A tyrosine carried on a loop was the landmark of the site studied here, on a Staphylococcus protein containing a PTS EIIA type-2 domain. The site took in that loop and a neighbouring stretch of helices, and the binder was a nanobody of 122 residues. All structures and binding outcomes described here came from computational prediction, not from measurement.

Target sequence: MKKIINDYATNKLTLAEVTEELVELLESNGVLKENNTFIKDVHSRSEQGDLEIYPAVYLPHLKQSYINTSQIIVITRSTDIAIQHKQHFELIIFVVVAMDVSEEAQTYIRNFIKSLADEAYIQKLITKGAM

Starting nanobody: QVQLQESGGGLVQAGGSLRLSCAASGNISGIVIMGWYRQAPGKERELVAGISSGGSTKYADSVKGRFTISRDNAKNTVYLQMNSLKPEDTAVYYCAVFYLGDDYDIEITQYWGQGTQVTVSS

Here is the predicted structure of the unmutated complex.
Amino acid sequence: MKKIINDYATNKLTLAEVTEELVELLESNGVLKENNTFIKDVHSRSEQGDLEIYPAVYLPHLKQSYINTSQIIVITRSTDIAIQHKQHFELIIFVVVAMDVSEEAQTYIRNFIKSLADEAYIQKLITKGAM
Amino acid sequence: QVQLQESGGGLVQAGGSLRLSCAASGNISGIVIMGWYRQAPGKERELVAGISSGGSTKYADSVKGRFTISRDNAKNTVYLQMNSLKPEDTAVYYCAVFYLGDDYDIEITQYWGQGTQVTVSS
């Protein structure tokens, strides 16, 4: 059974580096088709608007034909202290949406995005992730 | 579908205060988060303060304790009170919103104001 929301801890410093790391994981898990334009499309979304929804909190979101499974990936900081001081974010949330997304997944994702208006929830995600 | 009108910028001496306003109009029920960004010459744009529809606030470290974001729900207006201003606060300040549209729409759209200049002289 696939979960719509998943946690991923990273020691990367920037959104761009996290995006590069994540594409490999999502390809290997079958969430993205191989030979996709994920990195380019995240960059293009950034140029359409700022992905930073609160200071140090980013929400890159995409709906593309190369997305097989709709998912929310909550990127948190690794506990590796040597790297955490240099990270340019407290939280990154990727929302990837398949073109044939189900009504159940749409409802879940919409409610999740609305929950980001609750700072207590943002703080929980920063400290404990989605789980 | 959301229009943003900023006001309150200007020239002020270091140590002084300014209050920026951003009035939102149009289809405002989908606004999730409103924020103030700034961009100084030769620098990347940065988010300095955000406020959710529920009133939760978050600040960049560079402005904590000096800036306060607030909202007036009846006027659909967000304010940025800027105290103890420093020359490095000199920038164009932009209001922006993160917007989630109609009931089945999961695409987030961002709307921007045109910006207001804040200049802090030493």

Residues are numbered sequentially along each chain, without an antibody numbering scheme. In the starting design, the nanobody's CDR1 and CDR2 lay against target Tyr54 and Ala117, and its Lys58 formed a salt bridge with target Glu90. CDR3 ran along the target helix bearing Arg110 and Ile113, while framework residues met target Asp50 and Glu52. Every swap was made in the nanobody and judged against the working design, the best one found up to that point.

In the Gly54Leu mutant, predicted binding was enhanced. This CDR2 glycine had made no steady contact, whereas leucine rested against target Ala117 and Asp118, and the binder's Ser56 gained a hydrogen bond to the backbone of that alanine. The nonpolar side chain probably covered surface that glycine had left bare. The mutant became the working design.

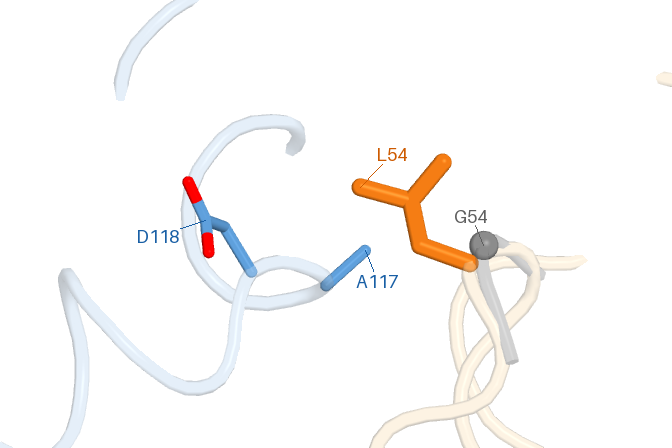
Gly54Leu beside target Ala117 and Asp118, with the old side chain in gray, the new one in orange and target residues in blue. The close-ups each come from a single predicted structure, whose polar contacts are dashed; the text goes by what most predictions agree on, which may be fewer bonds.

The expectation for Leu54Pro + Tyr59Arg + Gly101Asn was much weaker binding. Proline kept the contact with target Ala117 but not Asp118, and the binder's Ser56 lost its hydrogen bonds to the target backbone. The other two positions kept their modest contacts. Proline's rigid ring may have distorted CDR2, although no swap was tested alone, and the set was dropped.

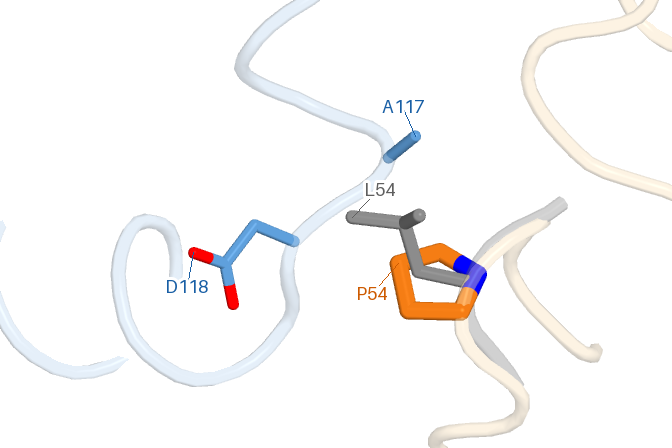
Leu54Pro with target Ala117 and Asp118.

Lys58Arg + Phe98Leu + Gln110Ser rendered the nanobody more potent in the prediction. Arginine retained the salt bridge to target Glu90 and the packing on Tyr54. In CDR3, leucine kept target Ile53 but gave up the acidic Asp50 and Glu52, and serine only grazed Asp50, where glutamine had packed. Less bulk beside that acidic loop may have helped, but the gain belonged to the trio, and all three were carried forward.

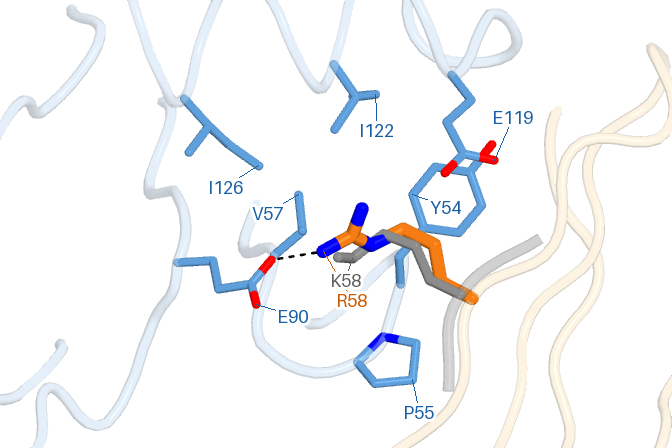
Lys58Arg among target Tyr54, Pro55, Val57, Glu90 and Glu119.

The computed change in binding for Ser53Gly was a decrease. The CDR2 serine had only brushed target Ala117, and glycine made no steady contact. The binder's neighbouring Leu54 also came away from target Ala117 and Asp118, a loss that a new salt bridge from binder Asp103 to target Lys114 apparently did not offset. Glycine may have left the loop too flexible, and serine stayed.

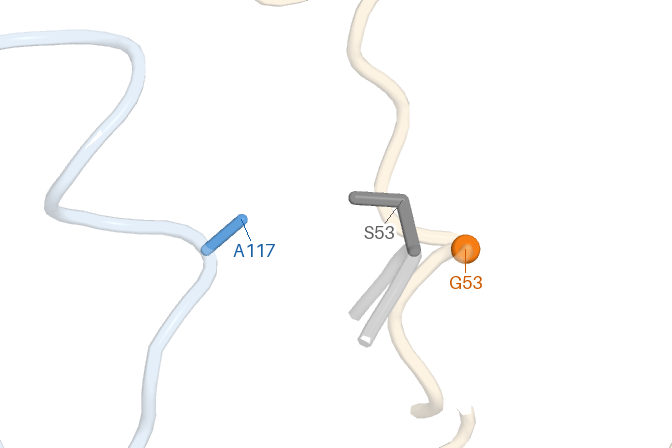
Ser53Gly next to target Ala117.

Mutant Ser52Thr + Leu54Ile + Tyr104Leu showed diminished binding in the model. Threonine kept serine's hydrogen bond to the backbone of target Ala117 and added packing on Tyr54, while isoleucine touched the same residues as leucine had. However, CDR3 position 104 lost its backbone hydrogen bond to target Gln106, and binder Ser56 lost its bond to target Ala117. Either loss could have mattered, and none of these swaps was kept.

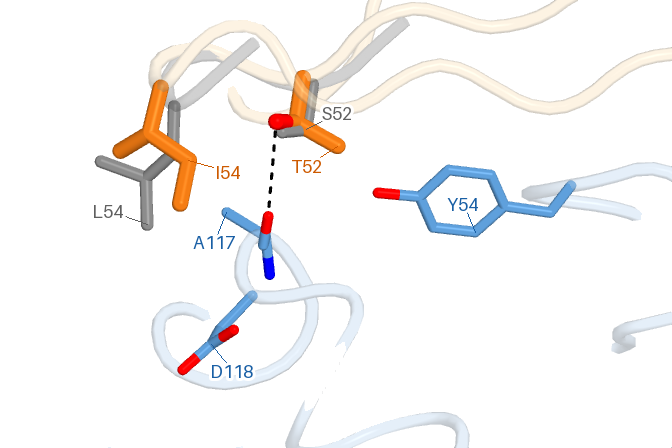
Ser52Thr and Leu54Ile against target Tyr54, Ala117 and Asp118.

Tyr104Asn was expected to strengthen binding. Both residues bonded to target Gln106 through their own backbone, so the contacts did not explain the gain. A small polar side chain may simply have suited this part of CDR3 better than an aromatic ring. Asparagine joined the working design.

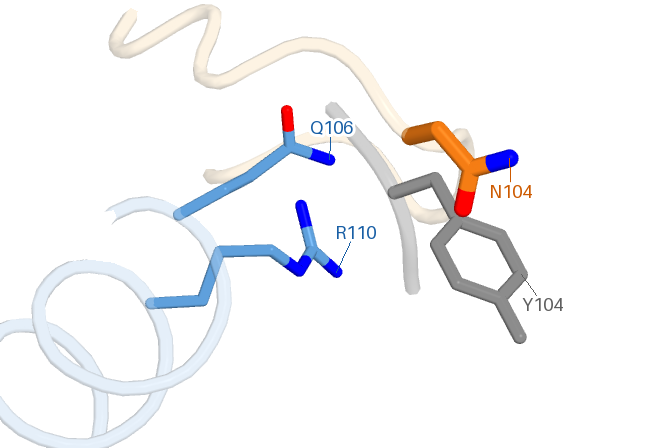
Tyr104Asn near target Gln106 and Arg110.

Val32Glu + Arg58Met + Ile106Thr left the binder far less potent, by prediction. In CDR1, glutamate gave up valine's packing on target Ala117. Methionine still lay on target Tyr54 but could not replace arginine's salt bridges, which by then reached both Glu90 and Glu119. In CDR3, threonine lost isoleucine's contacts with target Val97 and Arg110. Each swap removed something plausibly useful, and the working design stood.

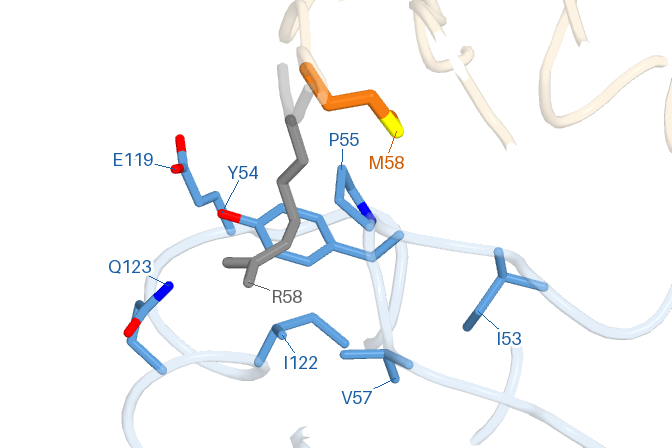
Arg58Met with target Tyr54, Pro55, Val57 and Glu119.

For Ser52Val, the model showed essentially no change in binding. Valine still packed on target Ala117 but had no hydroxyl to bond with its backbone. The binder's Arg58 picked up a bond to that backbone, while CDR1 lost some packing. Serine's hydrogen bond thus seemed replaceable, but with nothing gained the swap was not adopted.

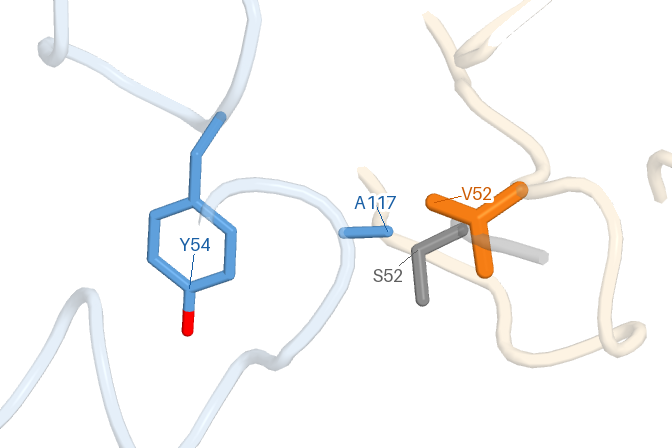
Ser52Val beside target Tyr54 and Ala117.

In mutant Gly50Tyr + Gly101Trp + Asp102Lys, predicted binding was sharply diminished. The nanobody could not be placed on the target with confidence, so the new contacts were unknown. Binder Gly50 had sat close to target Tyr54 and Pro55, and binder Gly101 and Asp102 beside target Arg110. Large rings in place of glycines might have clashed, and lysine might have been repelled by the arginine. The set was discarded.

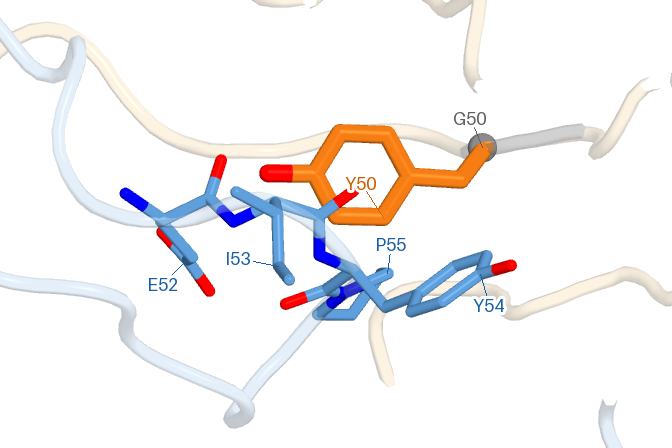
Gly50Tyr laid onto the earlier design's pose, with target Glu52, Ile53, Tyr54 and Pro55.

The forecast for Ser52Val + Ser53Arg + Thr109Ala was stronger binding. Valine now packed on both target Tyr54 and Ala117, and arginine lay against Ala117, which serine had hardly reached. Binder Leu54 gained a backbone-to-backbone hydrogen bond with the same alanine, while position 109 remained out of contact. Since valine alone had been neutral, the gain presumably needed at least one of its companions, with arginine the more obvious candidate. All three entered the working design.

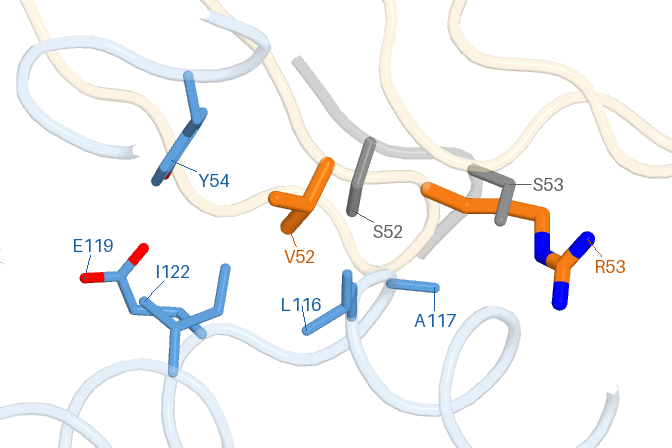
Ser52Val and Ser53Arg around target Tyr54, Leu116, Ala117 and Glu119.

Arg58Ile made the nanobody much less potent in the model. Isoleucine preserved the packing on target Tyr54 and Pro55, but lost the hydrogen bond to the Pro55 backbone and the salt bridges to Glu90 and Glu119. Together with the earlier methionine, this single swap suggested that nonpolar contact was not enough and that the position needed a positive charge. Arginine was retained.

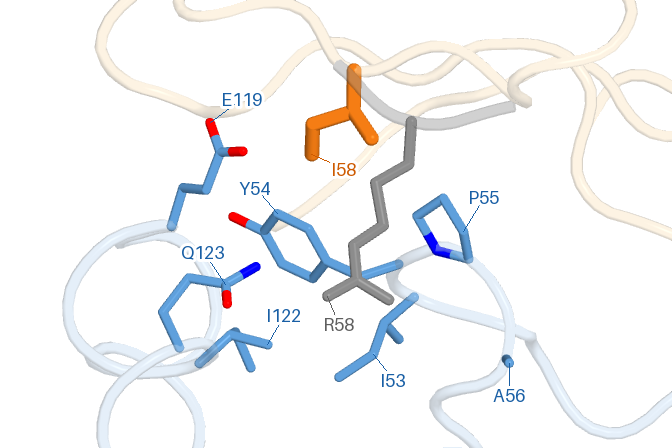
Arg58Ile among target Ile53, Tyr54, Pro55 and Glu119.

With Val52Ala, computed binding decreased. Alanine still touched target Ala117 but no longer reached Tyr54, and the binder's Ile33 and Arg53 lost packing as well. A lone methyl group probably filled the space poorly, offering neither valine's bulk nor serine's hydrogen bond. Valine remained.

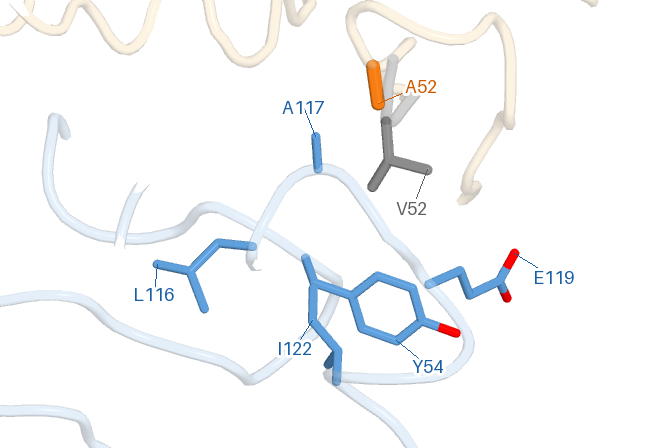
Val52Ala with target Tyr54, Leu116 and Ala117.

The Asp102Gln mutant also bound more weakly in the prediction. Old and new CDR3 residues alike made only glancing contact with target Arg110, and the packing that was lost lay away in CDR1, so local contacts explained little. The negative charge may have been drawn to the arginine even without a salt bridge. Aspartate was kept.

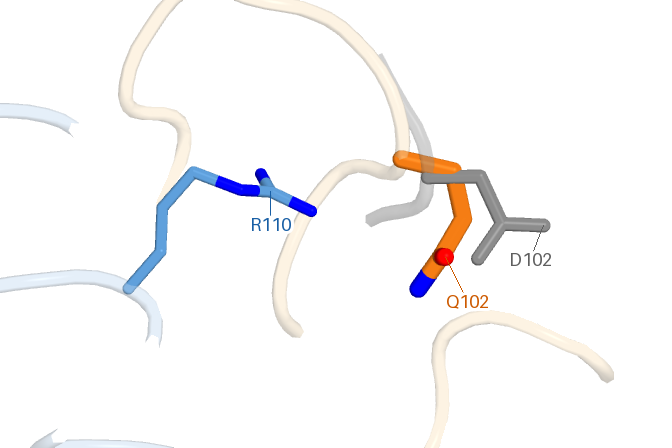
Asp102Gln near target Arg110.

Leu100Gly was predicted to strengthen binding. The CDR3 leucine had packed on target Arg110, Ile113 and Lys114, which glycine scarcely touched, and binder Gly101 lost its backbone bond to Arg110. In exchange, binder Val32 reached target Ile113 and Lys114, and binder Ile108 reached target Val95. Leucine had perhaps acted as a spacer, holding other side chains off the surface. Glycine passed into the working design.

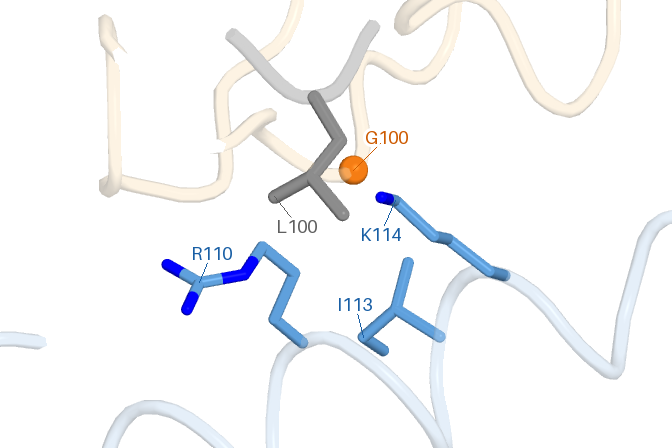
Leu100Gly facing target Arg110, Ile113 and Lys114.

Arg58Lys left the binder neither more nor less potent, as modelled. Lysine kept the packing on target Tyr54 and Pro55, the bond to the Pro55 backbone and the salt bridge to Glu90. The bridge to target Glu119 disappeared, but binder Ser56 formed a hydrogen bond to that residue. Either long, positive side chain appeared to serve, and arginine stayed in place.

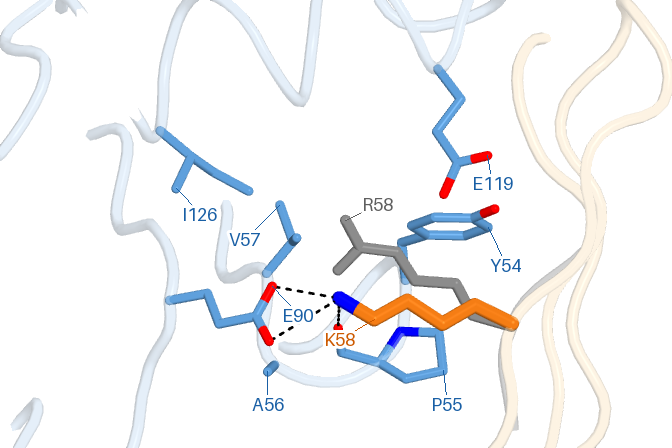
Arg58Lys with target Tyr54, Pro55, Glu90 and Glu119.

The computed effect of Ile33Trp + Gly50Met + Gly100Val was a large decrease in binding. Tryptophan kept target Ile53 but lost Tyr54, methionine packed on Ile53, and valine touched target Arg110. Binder Val32 withdrew from target Ile113 and Leu116, although CDR3 gained backbone bonds to target Gln106. All three swaps added bulk and may together have pushed the nanobody out of its close fit. They were not carried forward.

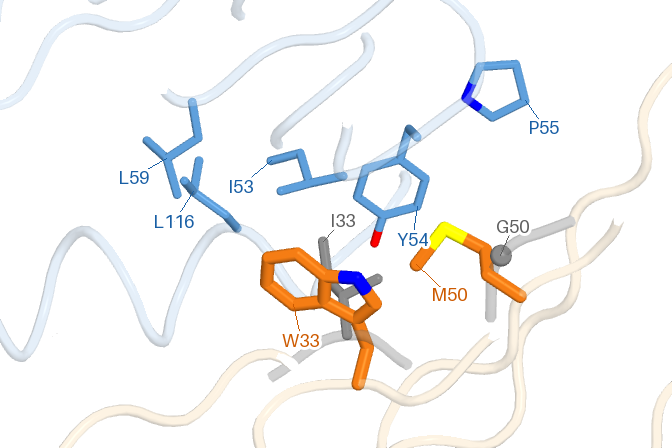
Ile33Trp and Gly50Met against target Ile53, Tyr54, Pro55 and Leu59.

The best design overall was therefore the one completed by Leu100Gly. It carried Ser52Val + Ser53Arg + Gly54Leu + Lys58Arg + Phe98Leu + Leu100Gly + Tyr104Asn + Thr109Ala + Gln110Ser. Its predicted binding was far better than that of the starting nanobody, and its interface was modelled with confidence.

Final nanobody: QVQLQESGGGLVQAGGSLRLSCAASGNISGIVIMGWYRQAPGKERELVAGIVRLGSTRYADSVKGRFTISRDNAKNTVYLQMNSLKPEDTAVYYCAVLYGGDDNDIEIASYWGQGTQVTVSS

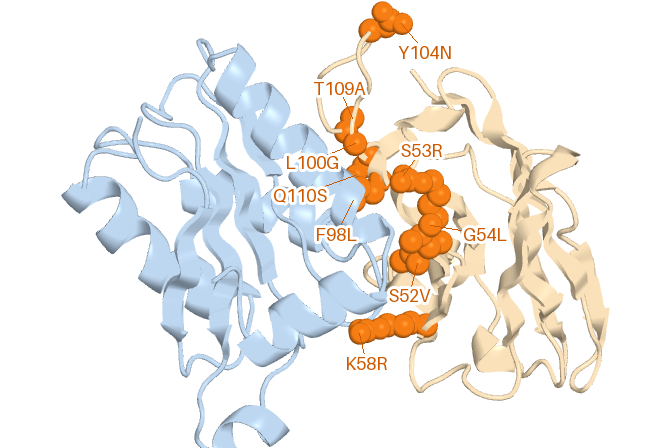
The whole final complex, with the target in pale blue, the binder in pale orange and side chains that differ from the start as orange spheres.

The predictions favored a binder that closely covered target Tyr54 and Ala117. Binder Ile33, Leu47, Val52 and Arg58 packed on the tyrosine, while Val32, Val52, Arg53 and Leu54 surrounded the alanine, mostly with medium-sized nonpolar side chains. The clearest requirement was a long, positive residue at binder position 58, arginine or lysine, to pair with target Glu90. In CDR3, Leu98 and Ile108 supplied nonpolar contact with target Ile113, and the models preferred glycine at 100, aspartate at 102 and asparagine at 104.

They disfavored a nonpolar residue at binder position 58, glycine at 53, alanine at 52 and loss of the negative charge at 102. Proline at 54, glutamate at 32 and larger residues at 33, 50 and 101 also appeared in poor designs, but only alongside other swaps, so the case against each was less certain.